# Mutating a nanobody against a Dyadobacter CHRD domain-containing protein

The target was a CHRD domain-containing protein from Dyadobacter, possibly a single domain of it.

Target sequence: MAFSCDDHVVPEEPTEEPVTAFTSTSAGLAFNLVIYNYTFGSLGMVPVMEHGIVRVNADVNSVGILPTVDDKKIISNEAAAVKIFGVFEVVTPELKKIYYRPYAILENGNVIYGNVNSIISNP

Starting nanobody, numbered sequentially along the chain: QVQLVESGGGSVQAGGSLRLSCAASGSTFDTYFMGWFRQAPGKEREGVAALSPSNGEDYYANSVKGRFTVSLDNAKNTVYLQMNSLKPEDTALYYCAAAVWVVLNMQEKRRGLYWGQGTQVTVSA

Structure prediction before any mutation:
Amino acid sequence: MAFSCDDHVVPEEPTEEPVTAFTSTSAGLAFNLVIYNYTFGSLGMVPVMEHGIVRVNADVNSVGILPTVDDKKIISNEAAAVKIFGVFEVVTPELKKIYYRPYAILENGNVIYGNVNSIISNP
Amino acid sequence: QVQLVESGGGSVQAGGSLRLSCAASGSTFDTYFMGWFRQAPGKEREGVAALSPSNGEDYYANSVKGRFTVSLDNAKNTVYLQMNSLKPEDTALYYCAAAVWVVLNMQEKRRGLYWGQGTQVTVSA
Repeated sequence: MAFSCDDHVVPEEPTEEPVTAFTSTSAGLAFNLVIYNYTFGSLGMVPVMEHGIVRVNADVNSVGILPTVDDKKIISNEAAAVKIFGVFEVVTPELKKIYYRPYAILENGNVIYGNVNSIISNP
Repeated sequence: QVQLVESGGGSVQAGGSLRLSCAASGSTFDTYFMGWFRQAPGKEREGVAALSPSNGEDYYANSVKGRFTVSLDNAKNTVYLQMNSLKPEDTALYYCAAAVWVVLNMQEKRRGLYWGQGTQVTVSA
């Protein structure tokens, strides 16, 4: 087996390259909507292809549910930028606990998530 | 991208009236609703009044029913809030908001929520 380890691979210096990351996530009820807000704190070099909120509607007594991109996606119509974003969905009439977090799908296929939060929807 | 500009705020004595305006400009989308929120110092932002052009319904917070009226001028892309019988408790920064759909295909909708910068309403006892 012969693979070349380049013995001249030297990082020039430690750098604090920005990475794609979220700094805040919240939700509120208004009218017949659930309104979600989230913030990219930084964007890395790999482009964001899609971002928004992932969420799971669950029993009010549930604990520890972690939504993923395989759950319901509420997709932003805006390109990613370092700023606050808002998305929404129409509230359904039943009492439920909504687990949610922001997500970003990168061009390389990696998915970045922010912190999970929950809110009670009490129609 | 939608831009929202509020106007019409100001100071008024209790019992008085004000009319807020919110002009929308920018990219055309199907709008789910346009409406008004407010935030008083030390309080959370709350919904005040809204209307949905897509389903024809109006919404009002209980605290403003019978005093406030929301309306839309489609030709001007402008939503209004007529505020009558104002109370000191109505003092707040009032924000216009628009919730917008974008339909990409039969199975995919994207959404945006846009906010204005706010206009101050102050009601003196």

All structures, and all judgments of whether a mutation helped or harmed binding, were computed rather than measured.

1. The first mutant combined Y32->K, F33->P and R111->Q. In the binder's CDR1, Y32 hydrogen-bonded to target N32 and lay against L33, F88 and V90, while binder F33 touched target F31 and L33. In CDR3, R111 contacted target I74 and F88 and made backbone hydrogen bonds with I75 and N77. With these mutations, the complex was predicted to be far less stable, and the starting design remained the running best. No reliable pose emerged. Losing two aromatic side chains was a plausible cause, but no mutation could be blamed individually.

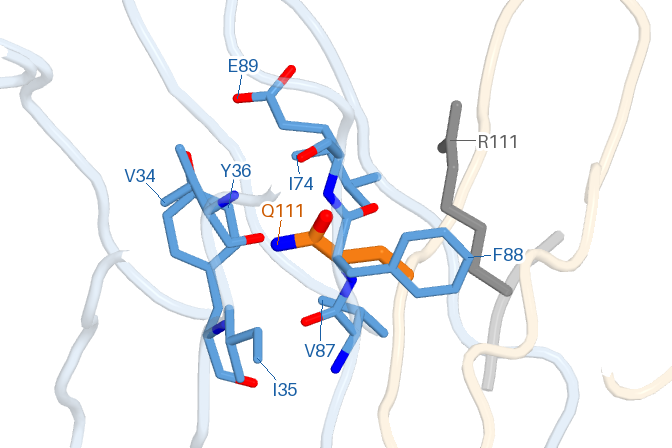
R111->Q overlaid on the earlier pose near target I74, V87 and F88, with the old side chain gray, the new one orange and the target blue. Only one of the repeated predictions is pictured each time, with dashes for its possible hydrogen bonds; the description keeps to bonds found in a majority of the models.

2. S52->Y replaced a CDR2 serine that had no lasting contact with the target. In predicted binding, the advantage went to the running best. The new tyrosine touched and hydrogen-bonded to target N32, but binder Y59 lost its own bond to that residue, suggesting that the two tyrosines competed for one partner.

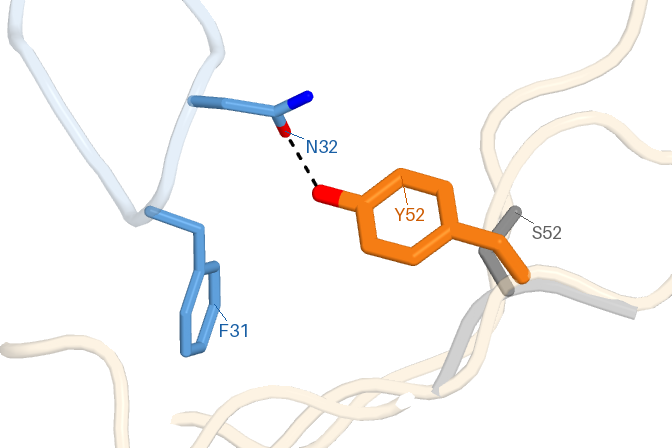
S52->Y beside target F31 and N32.

3. E108->Y removed a CDR3 negative charge that sat near another, target E50. Under this mutation, modelled binding was essentially unaffected, and the running best was retained. The binder adopted a different pose in which the tyrosine found no consistent partner. Relieving the repulsion apparently brought no net benefit.

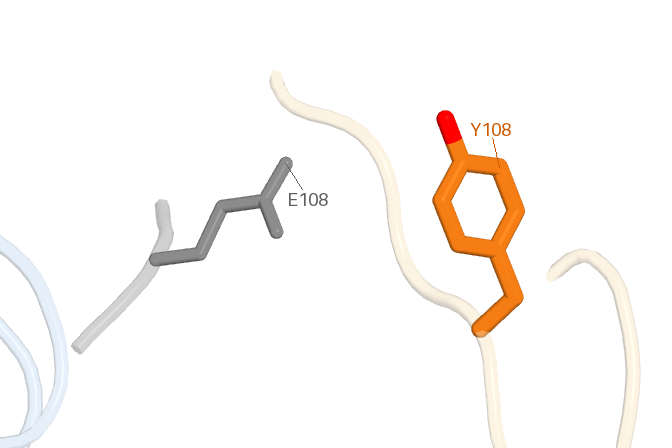
E108->Y, with the earlier binder overlaid on the new pose and no target residue near enough to draw.

4. A99->F enlarged a CDR3 alanine that touched target F88. Where this mutation was made, predicted affinity climbed, and the mutant became the running best. The phenylalanine reached target L33 and I35 as well as F88, although binder L113 lost touch with target I35. The ring probably filled hydrophobic space that a methyl group had left empty.

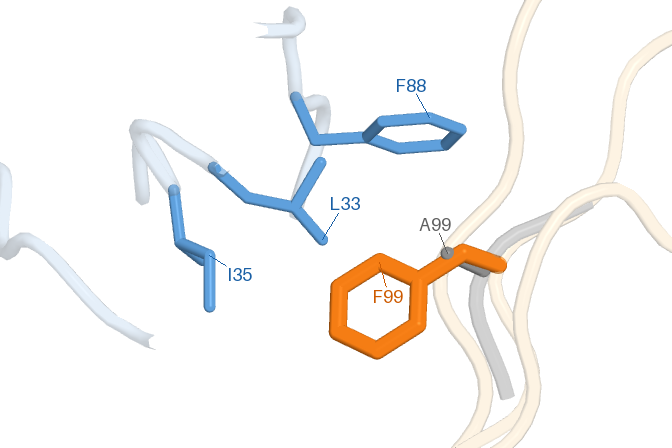
A99->F among target L33, I35 and F88.

5. L113->V shortened a CDR3 leucine that now rested only against target G86. The computed effect was favorable for binding, and the mutation was carried forward. Valine contacted target G86, V87 and F88 and restored a backbone hydrogen bond to G86 seen in the starting design. Being compact and beta-branched, it may have suited close pairing with this target strand.

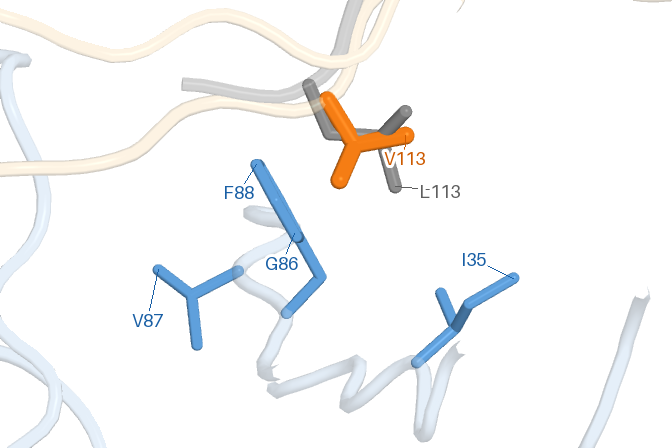
L113->V with target I35, G86, V87 and F88.

6. Y114->R replaced a CDR3 tyrosine that hydrogen-bonded to target N77 and leaned on E78. The predicted outcome was a large loss of affinity, and the mutant was discarded. Despite its opposite charge, arginine formed no lasting contact with target E78. The pose shifted, and binder Y32, V102 and V113 each lost an interaction, suggesting that the tyrosine had helped position the whole nanobody.

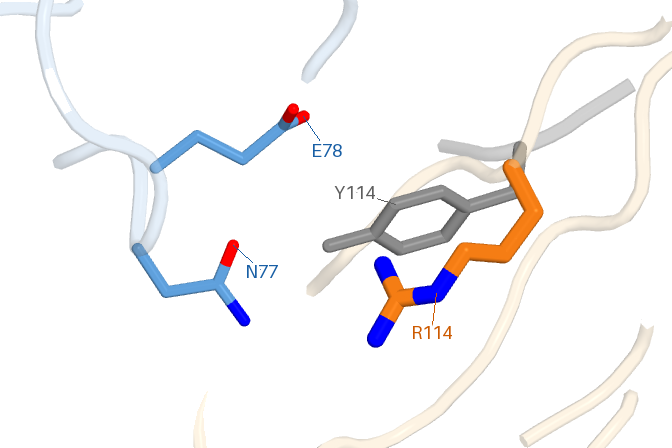
Y114->R beside target N77 and E78.

7. Y32->D, S54->D and G112->S came together. Binder Y32 engaged target N32, L33, F88 and V90, S54 in CDR2 had no regular partner, and G112 in CDR3 grazed target N77, G86 and F88. With all three mutations, the complex was expected to be less stable, so none was kept. Binder D32 only brushed target F88. The new serine hydrogen-bonded to target S76 and N77, but binder R111 and Y114 lost hydrogen bonds. Either lost aromatic packing or a disturbed CDR3 could have been responsible.

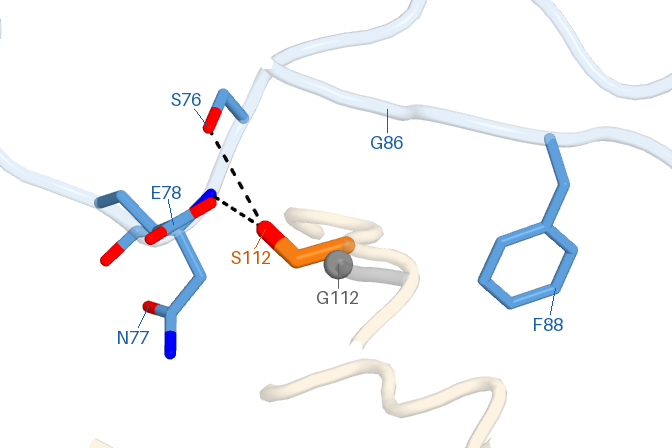
G112->S near target S76, N77, G86 and F88.

8. Another mutant carried A50->D, Y59->E and Y114->F. In CDR2, A50 and Y59 both touched target F31, with Y59 also bonding to target N32, while binder Y114 engaged target N77 and E78. The computed comparison favored the running best by a wide margin. In a shifted pose, binder D50 met target F31, binder E59 made only glancing contact, and binder F114 kept target E78 but lost the bond to N77. Binder Y32 also lost most of its hold. Placing carboxylates beside a hydrophobic ring was probably costly, although this was not tested separately.

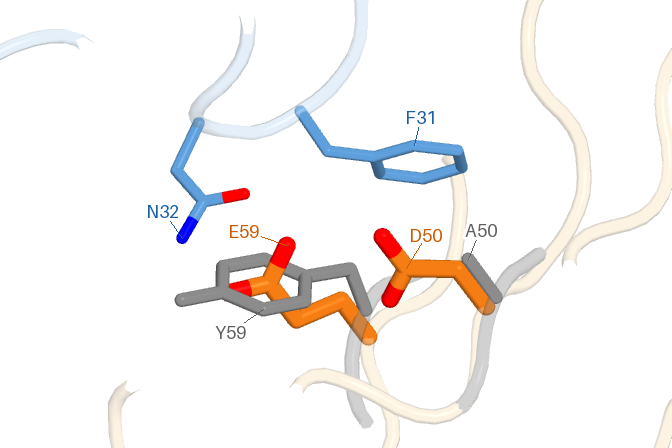
Y59->E and A50->D beside target F31 and N32.

9. F99->W enlarged the binder ring lying against target L33, I35 and F88. Under this mutation, predicted binding was far worse, and phenylalanine stayed. Tryptophan retained only target F88, the pose moved, and binder Y32 and Y59 both lost their hydrogen bonds to target N32. The space that alanine underfilled seemed too small for an indole.

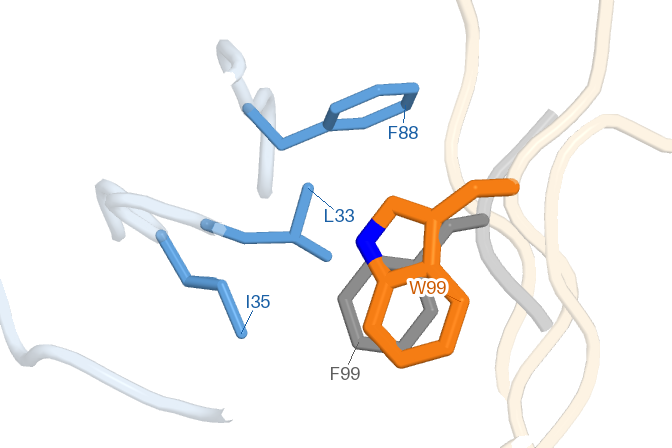
F99->W among target L33, I35 and F88.

10. Y32->S, Y59->S and E108->Y were combined. Both binder tyrosines bonded to target N32 and covered nearby hydrophobic residues, while binder E108 lay against target I75 and near E50. With these mutations, predicted affinity fell steeply, and the running best stood. The mutant could not be placed reliably. Since E108->Y alone had been neutral in an earlier background, removing the two rings was the likelier cause.

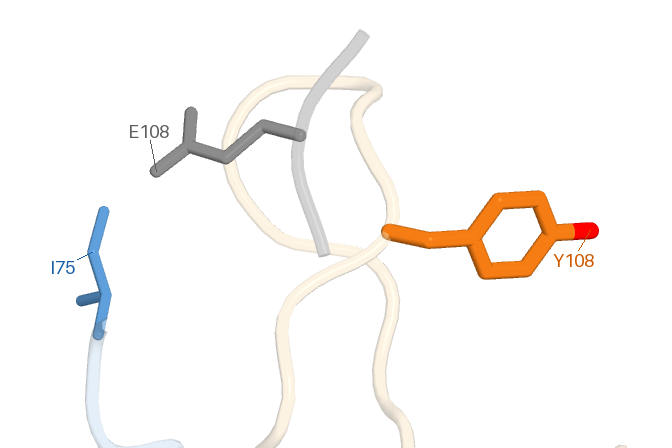
E108->Y overlaid on the earlier pose beside target I75.

11. F29->Y added a hydroxyl to a CDR1 phenylalanine that only skimmed target N77. The computed effect was strongly unfavorable for binding, and the mutation was dropped. No dependable pose was obtained, and so slight an original contact did not explain the loss.

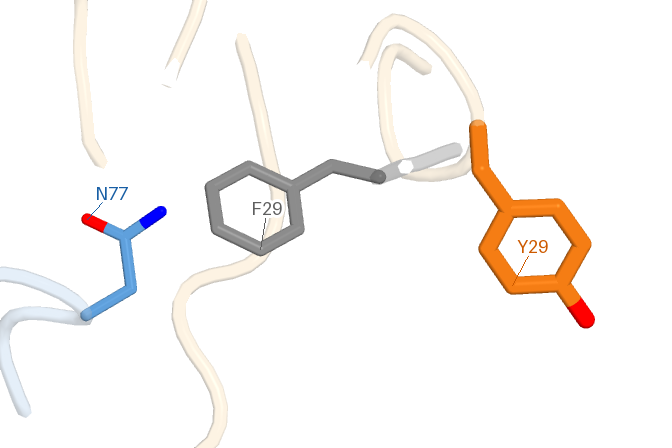
F29->Y overlaid on the earlier pose near target N77.

12. V113->Y replaced the binder valine seated against target G86, V87 and F88. The prediction was a large loss of affinity, so valine was kept. Tyrosine preserved the backbone bond to target G86, touched I35 and V87, and hydrogen-bonded to N37, but no longer lay against F88. Its bulk may have spoiled the fit, although the contacts alone hardly accounted for so large a penalty.

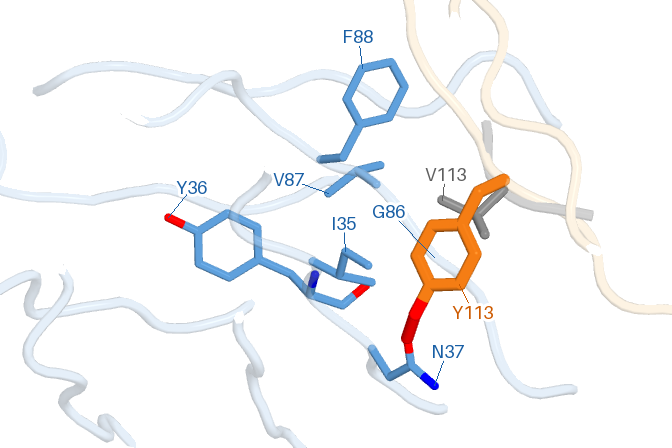
V113->Y with target I35, N37, G86, V87 and F88.

13. S52->Y returned alongside M106->P and R111->A. Neither binder S52 nor M106, in CDR3, had a steady partner. Binder R111 touched target I74 and F88 but sat near the like-charged target K72. With these mutations, the complex was predicted to be more stable, and the mutant became the running best. Alanine kept the backbone bonds to target I75 and N77 and nestled against V87 and F88. The tyrosine bonded to target N32, while the proline made no lasting contact. Binder W101 gained contact with target V90 and binder Y114 a bond to target E78, whereas binder Y32 released target N32 and L33. Reduced charge repulsion may have helped, but no single mutation could be credited.

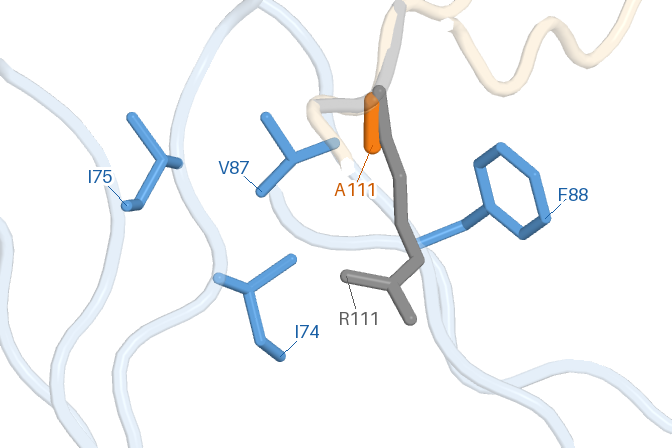
R111->A with target I74, I75, V87 and F88.

14. G112->L added a side chain where the binder lightly touched target N77, G86 and F88. In modelled binding, the running best held the advantage. Leucine pressed against target S76 and N77, and new hydrogen bonds formed elsewhere, but binder A111 lost its backbone bonds to target I75 and N77. The earlier serine mutant had also lost backbone bonding here, suggesting that glycine let the loop lie close to the target.

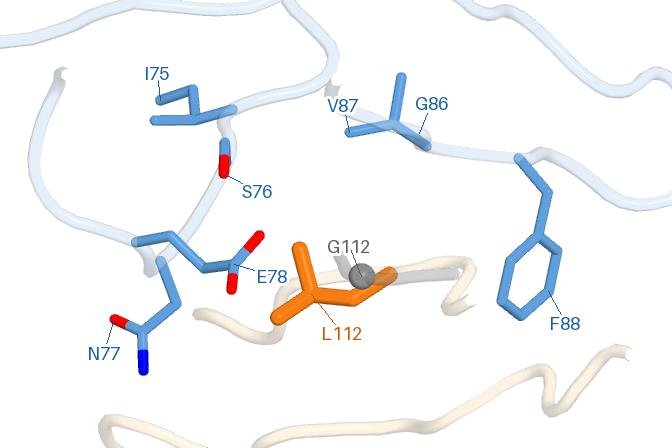
G112->L near target I75, S76, N77 and F88.

15. F33->T, F99->G and V113->T were made together. Binder F33 touched target F31 and L33, binder F99 covered target L33, I35 and F88, and binder V113 met target I35 and G86 through F88. Under these mutations, computed binding was far worse, and none was retained. No trustworthy pose emerged, probably because so much hydrophobic surface was removed at once.

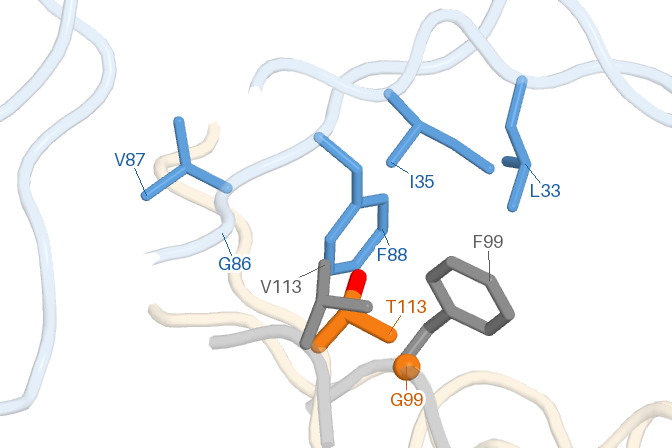
V113->T and F99->G overlaid on the earlier pose with target L33, I35, G86, V87 and F88.

The best design overall was mutant 13, which carried S52->Y, A99->F, M106->P, R111->A and L113->V. Its interface was modelled with confidence, and its predicted binding was far better than that of the starting nanobody.

Final sequence: QVQLVESGGGSVQAGGSLRLSCAASGSTFDTYFMGWFRQAPGKEREGVAALYPSNGEDYYANSVKGRFTVSLDNAKNTVYLQMNSLKPEDTALYYCAAFVWVVLNPQEKRAGVYWGQGTQVTVSA

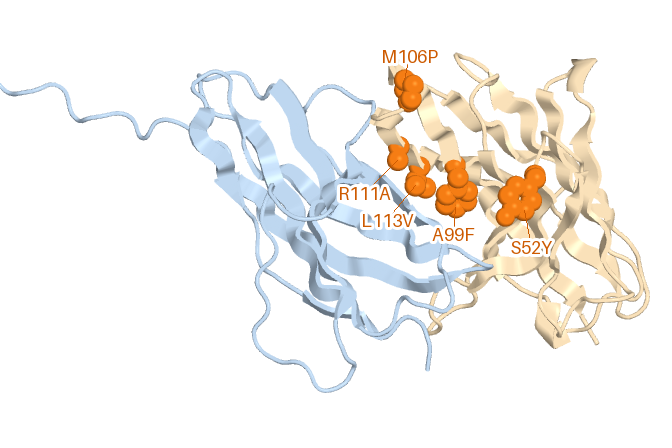
The final complex, with the target pale blue, the binder pale orange and the side chains that differ from the start shown as orange spheres.

The predictions favored a binder that covered target F31, L33, I35, F88 and V90 with well-fitted hydrophobic side chains. The clearest preferences were phenylalanine at binder position 99 and valine at 113, with binder Y32, F33, F37, A50, Y59 and W101 completing the cover. Along target I75 to E78, they favored backbone hydrogen bonds from binder position 111, where alanine sufficed, together with glycine at 112 and tyrosine at 114. Binder Y52 supplied a bond to target N32, but was unfavorable when introduced alone.

The predictions disfavored larger rings at binder positions 99 and 113, leucine at 112, arginine at 114 and tyrosine at 29, as well as combinations that stripped away aromatic side chains or put acidic ones beside target F31. New hydrogen bonds did not reliably compensate for disturbing the existing fit.